User: How does a nanobody grip a helical surface where nonpolar side chains lie among acidic ones? The target is an ester cyclase from Actinomycetota.

Target sequence: MLRGYLACGDAGTLDDLGTWLHDDVVVHPSGGGPPYSGVPEAALTWAEAHEGLGSLRHEVHDVVAQRLPDGDDRVVARVRVSGTHDGAFLGLDPTGRPLAVDQGLFARVSQGRITELWEITDTGQALQQLGVVGVDQPLTPGPRPAGQPEPSEPVESPAATPTEPPDL

Starting nanobody: QVQLVEYGGGSVQAGGYLRLSCVASGSVSRIKFYGWYRQAPGKERELVASIVIGDFIWYADSVKGRFTISRDNAKNTVYLQMNSLKPEDTAVYYCAARYSHRDPKDYWGQGTQVTVSS

Folding the sequences together gives this model.
């Protein structure tokens, strides 16, 4: 199921997306954008990915499937996404750099078609590969709020956000 | 800013054909999605055909095999060829455009009436 969907998208045969996607599919894109619905919206996101990334390819590495009590299936895949940043992508002018990042896909499948899809892409890895974020050291934790003294050494799990991210 | 103007609506007998055109002007080089929508009286507006960058095309089941969407980039025009028209195709047809799936704004034409008589 997910292999066929991704192969269809990579090949750019988007008029075949209805083979893999329910007409009312809901997609939850990576990066915090609002969910979108329908095959034409999915085709737009695929077309935009192809515009930004030459030689776009999704390599499926692990697939786990589970039949749910209602007869639907849950399909989860670990995917490697690769391409060349040769067009506008992630709000960036093309850098010409290669990209290879990890992605998690979580799908609900009904009667052989995807009805809902979550996309979780390692965008931080992408930004580092494109030269936007070059932080080589762990972020230093900020000062603790008043009244909460802590040990002499901060934990290696600092704030998740860089202090000045590049324009996306 | 994008402006869209539809042309080619009219009345035709069942089994006939019409060709709609949608002329885009303004910041048209950034458009990544064109869609033809229709709205019959008392019904919700529905997408019937779309074309995205790279000429990826989609049709609703109700029109597949009868309607053909195409575009002419030199004229910034999108066409909808409607063949084998049926009375249920009677509606106001709207052209819509969008820059990106991340852009919340759709641009709409004012619509053109298509009437199919039995």

Expert: It has to cover the nonpolar groups without stranding carboxylates away from water or a polar partner. All structures and binding effects here are computed, not measured. Numbering is sequential along each chain, with no antibody scheme.

In the starting model, the nanobody's CDR2 lies against target L14, V39, P40, L44 and A47. K32 in CDR1 pairs with target E51, while in CDR3, R98 pairs with target E41, and S100 and H101 hydrogen-bond to target E48.

User: True or false: the nanobody swap F56V strengthens predicted binding.

Expert: False; predicted binding gets weaker. F56 in CDR2 rests on target G12, L14 and A47, and with valine the complex cannot be placed reliably. Valine may be too short to reach that patch. The starting sequence remains the working design.

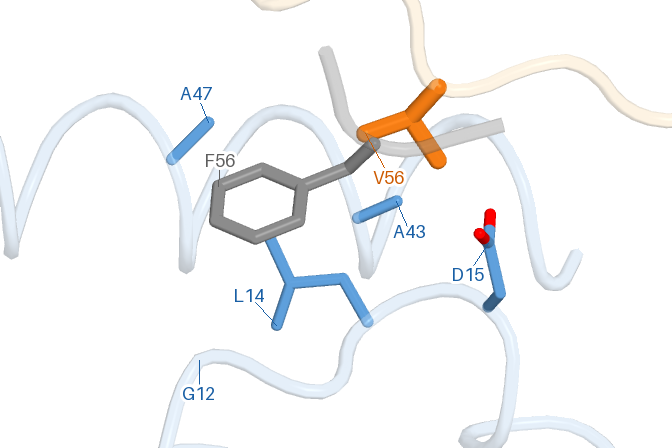
F56V near target G12, L14 and A47, with the old side chain gray, the new one orange and target residues blue. Throughout, dashed lines are the polar contacts of just the one model drawn; the description keeps to bonds found in a majority of the models.

User: Does F56I together with R98K improve predicted binding, or is the pair a liability?

Expert: It improves predicted binding and becomes the working design. I56 keeps target L14 but gives up G12 and A47. K98 preserves the salt bridge to target E41, and the nanobody's K32 gains one to E48. Since the swaps arrive together, neither can take the credit alone.

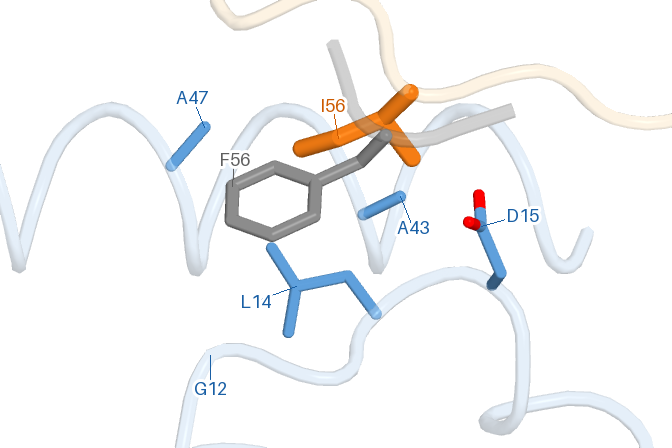
F56I beside target G12, L14 and A47.

User: If you tried R102G, what outcome would you anticipate?

Expert: Essentially no change in predicted binding. Neither arginine nor glycine at this CDR3 position keeps a lasting contact with the target, so there seems little to lose. R102 stays.

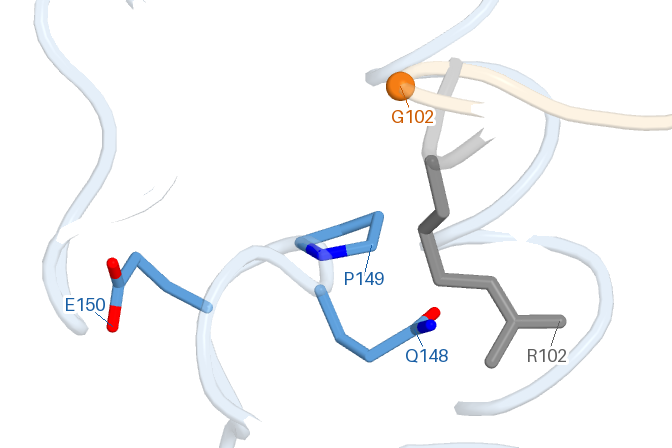
R102G with target Q148, P149 and E150.

User: True or false: H101K tightens the modelled interaction.

Expert: False; predicted binding is far weaker, so H101 stays. This CDR3 histidine lies against target L44 and T45 and hydrogen-bonds to E48 through both side chain and backbone. Lysine yields no trustworthy placement. Its charge might seem to suit E48, but a flexible chain probably cannot replace a ring that packs and hydrogen-bonds at once.

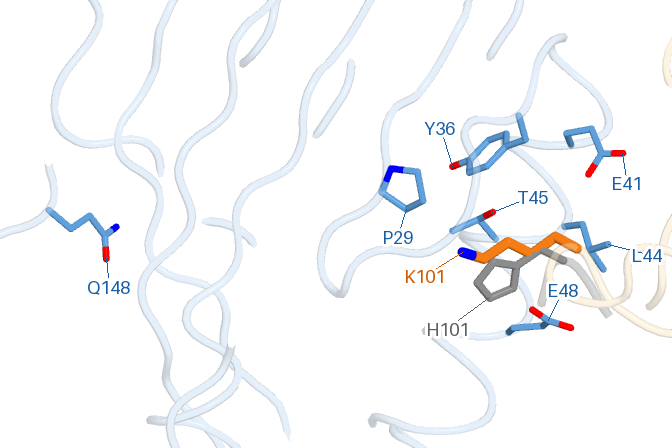
H101K among target L44, T45 and E48.

User: Is S50N a gain or a liability?

Expert: A severe liability in the prediction, and it is dropped. The small S50 in CDR2 sits against target P40, and with asparagine no dependable binding arrangement emerges. There may be no room for the larger amide.

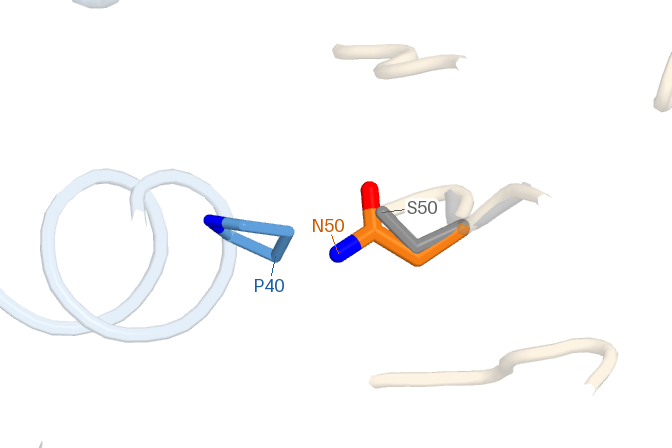
S50N near target P40, with the variant laid onto the earlier design's pose.

User: What would you expect from F33L?

Expert: An improvement in predicted binding, which is carried forward. F33 in CDR1 only grazes target P40 and L44, whereas leucine settles against P40, E41 and L44. The nanobody shifts, and its K98 loses the salt bridge to E41. A branched aliphatic chain seems to fit this helix better than a flat ring, enough to outweigh that loss.

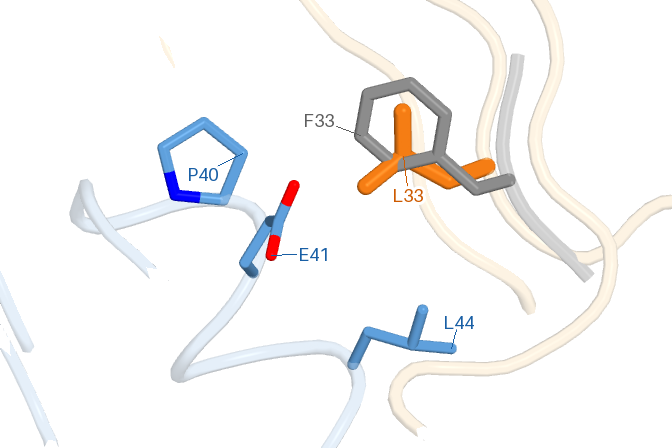
F33L against target P40, E41 and L44.

User: True or false: S50P strengthens predicted binding.

Expert: False; it is predicted to be much weaker, and serine stays. The serine contact with target P40 gives way to a complex with no reliable placement. Proline removes a hydroxyl and a backbone NH, and its ring may distort the strand or crowd P40.

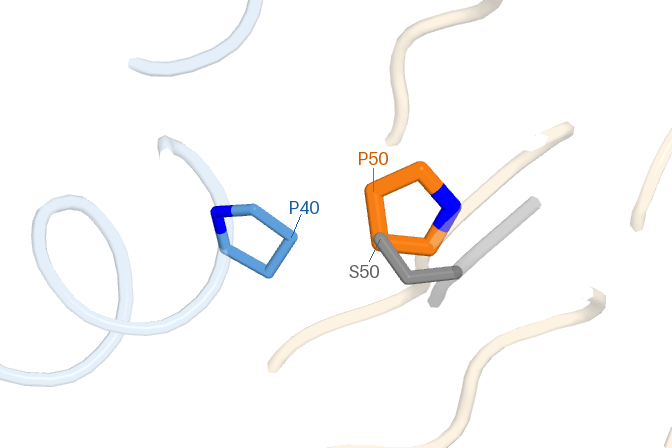
S50P near target P40.

User: Does I56H help or hurt?

Expert: Neither; it is predicted to be neutral, so I56 is kept. Isoleucine now touches target L14 and D15, while histidine retains only L14. Elsewhere, the nanobody's V52 gains target A43 and its L33 loses E41. A ring that still covers L14 appears to be enough.

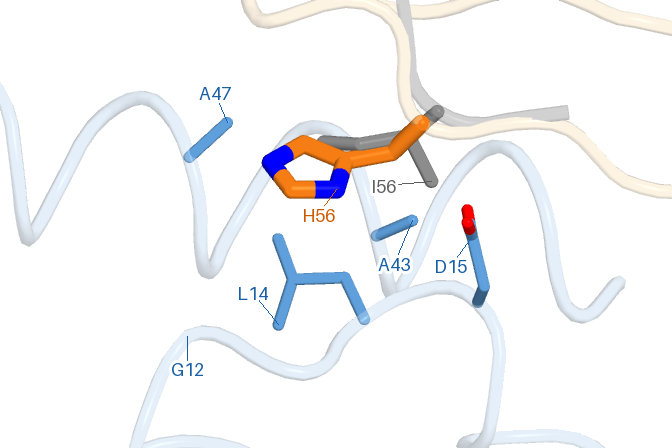
I56H beside target L14, D15 and A43.

User: If you tried I53L, what would you anticipate?

Expert: Essentially the same predicted binding. I53 in CDR2 leans on target A47, while leucine just brushes A47 and E51. The looser contact has no evident cost, suggesting that exact shape matters little here. The working design keeps isoleucine.

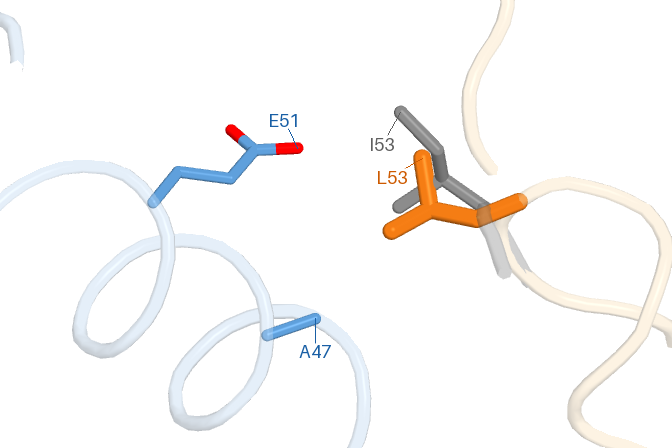
I53L near target A47 and E51.

User: True or false: K32R strengthens the modelled binding.

Expert: True, predicted binding improves, and R32 joins the working design. Lysine touches target L44 and E48 and forms salt bridges with E48 and E51. Arginine keeps those bridges and loses L44, so the contacts alone don't explain the gain. Its broad guanidinium group may span the neighboring carboxylates with better geometry.

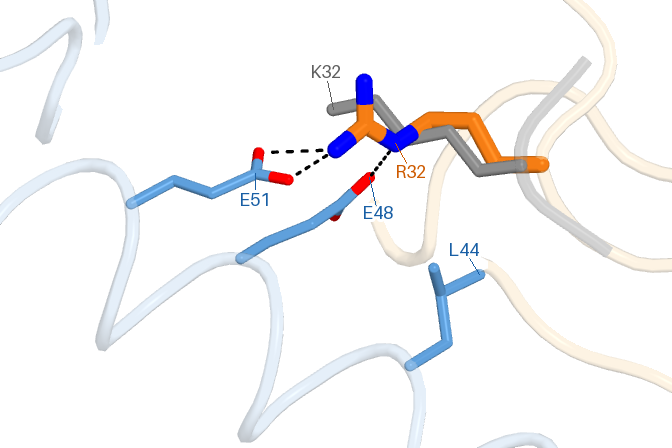
K32R facing target L44, E48 and E51.

User: Does I56K improve things, or is it a liability?

Expert: It's a predicted liability and is not kept. Isoleucine rests on target L14 and D15, but lysine only skims G12 and D15, with no salt bridge. Losing the cover over L14 is the likely cost.

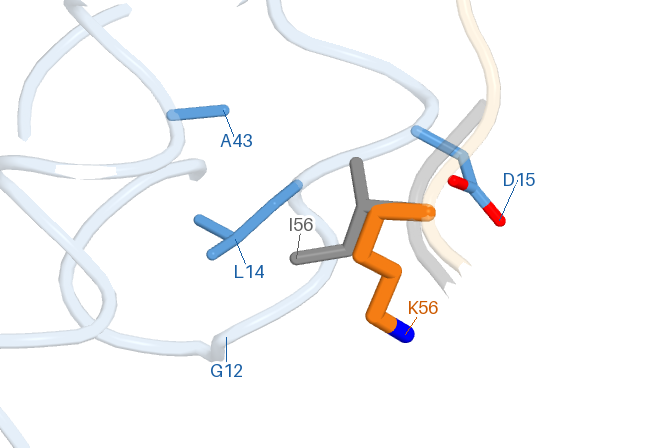
I56K near target G12, L14 and D15.

User: What outcome would you expect from D106I?

Expert: Essentially no change in predicted binding, so D106 remains. This CDR3 aspartate sits near the like charge of target E41, and isoleucine makes no persistent target contact. Meanwhile, the nanobody's L33 loses E41 and its S100 loses the hydrogen bond to E48. Either the repulsion is mild or those losses offset its removal.

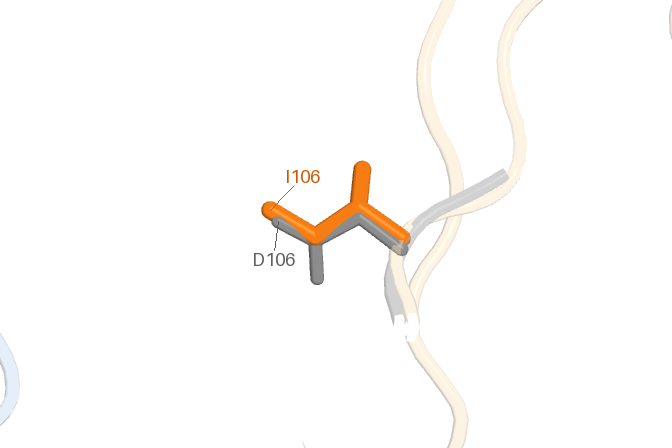
D106I, with no target residue close enough to be drawn.

User: True or false: S50D strengthens predicted binding.

Expert: False; predicted binding falls sharply, and the swap is discarded. Where serine meets target P40, aspartate leaves the complex without a credible arrangement. It adds bulk and a negative charge near target E41, and either could be harmful.

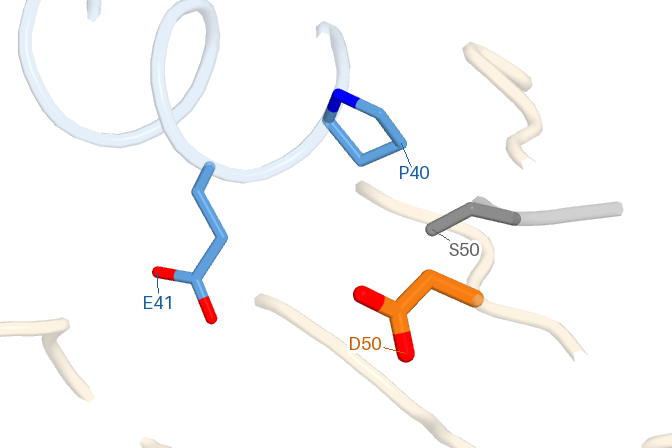
S50D near target P40 and E41.

User: Is S50T an improvement or a liability?

Expert: A large predicted liability, so S50 stays. Threonine still touches target P40. The nanobody's K98 regains its salt bridge to E41 and H101 reaches target Y36, but L33 loses E41, V52 loses P40 and I56 loses D15. Even an added methyl seems to disturb the neighboring packing. Together with asparagine, proline and aspartate, this points to a tight size limit.

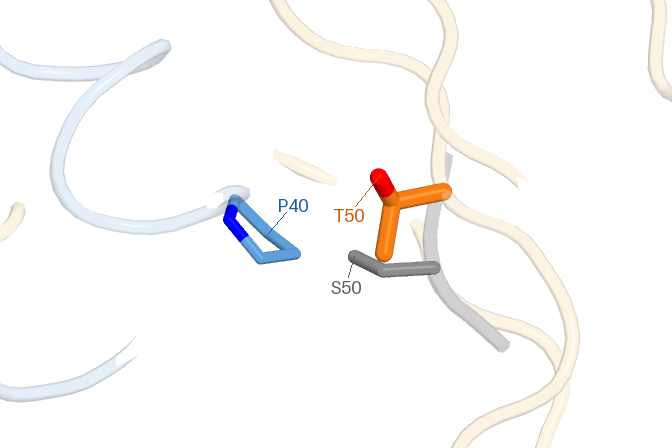
S50T against target P40.

User: If you tried I56F along with D106I, what would you anticipate?

Expert: Essentially no change in predicted binding, and neither swap is adopted. Phenylalanine keeps target L14 and D15 and adds V39 and A43. I106 removes the like charge near target E41, and the nanobody's R32 picks up L44. Since D106I alone is also neutral, phenylalanine and isoleucine look about equivalent in this background, despite the ring's wider reach.

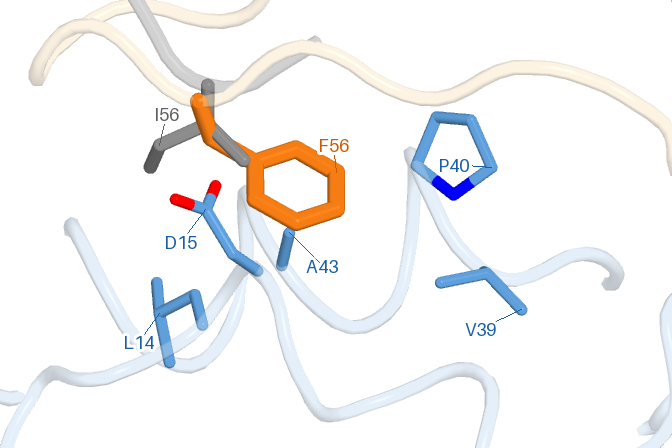
I56F among target L14, D15, V39 and A43.

User: True or false: R32H strengthens predicted binding.

Expert: False; it is predicted to be far weaker, and arginine stays. Histidine touches target L44 and E48 and hydrogen-bonds to E48, but the salt bridges to E48 and E51 disappear. The nanobody's V52 also loses P40, W58 loses D23, and S100 loses its hydrogen bond to E48. Shorter and mostly uncharged, histidine probably cannot serve these glutamates as lysine and arginine do.

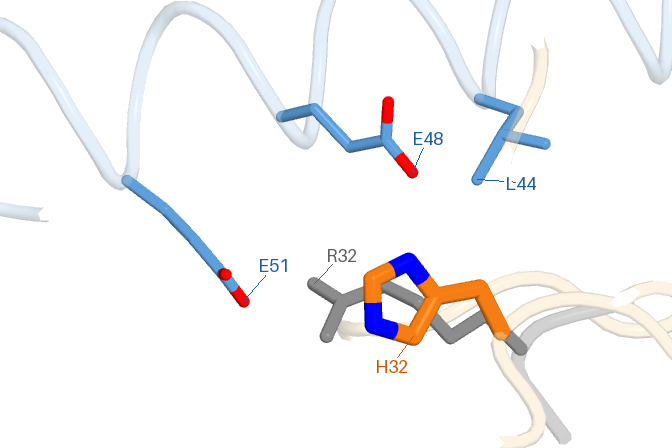
R32H facing target L44, E48 and E51.

User: Which design comes out best overall?

Expert: The one carrying K32R, F33L, F56I and R98K. Its predicted binding is far better than the start's, though the modelled interface is only moderately certain.

Final nanobody: QVQLVEYGGGSVQAGGYLRLSCVASGSVSRIRLYGWYRQAPGKERELVASIVIGDIIWYADSVKGRFTISRDNAKNTVYLQMNSLKPEDTAVYYCAAKYSHRDPKDYWGQGTQVTVSS

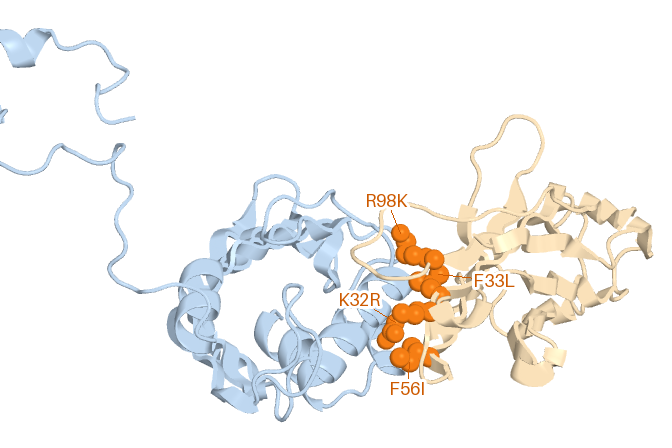
The whole final complex, with the target pale blue, the nanobody pale orange and side chains that differ from the start as orange spheres.

User: What does this target want from a binder?

Expert: The predictions favor a long, positive side chain at nanobody position 32, preferably arginine, facing target E48 and E51. They favor histidine at 101, packed against target L44 and T45 and hydrogen-bonded to E48. Around target P40 and L44, they prefer leucine to phenylalanine at 33 and a small serine at 50. Nanobody L47, V52 and W58 complete that packing, though they are untested. Position 56 appears to need enough bulk to cover target L14, which isoleucine, phenylalanine and histidine all supply.

The swaps tried at 53, 102 and 106 make little predicted difference. The models argue against anything larger than serine at 50, valine or lysine at 56, histidine at 32 and lysine at 101. Even on this acidic surface, positive charge appears useful only where it reaches a carboxylate without sacrificing close packing.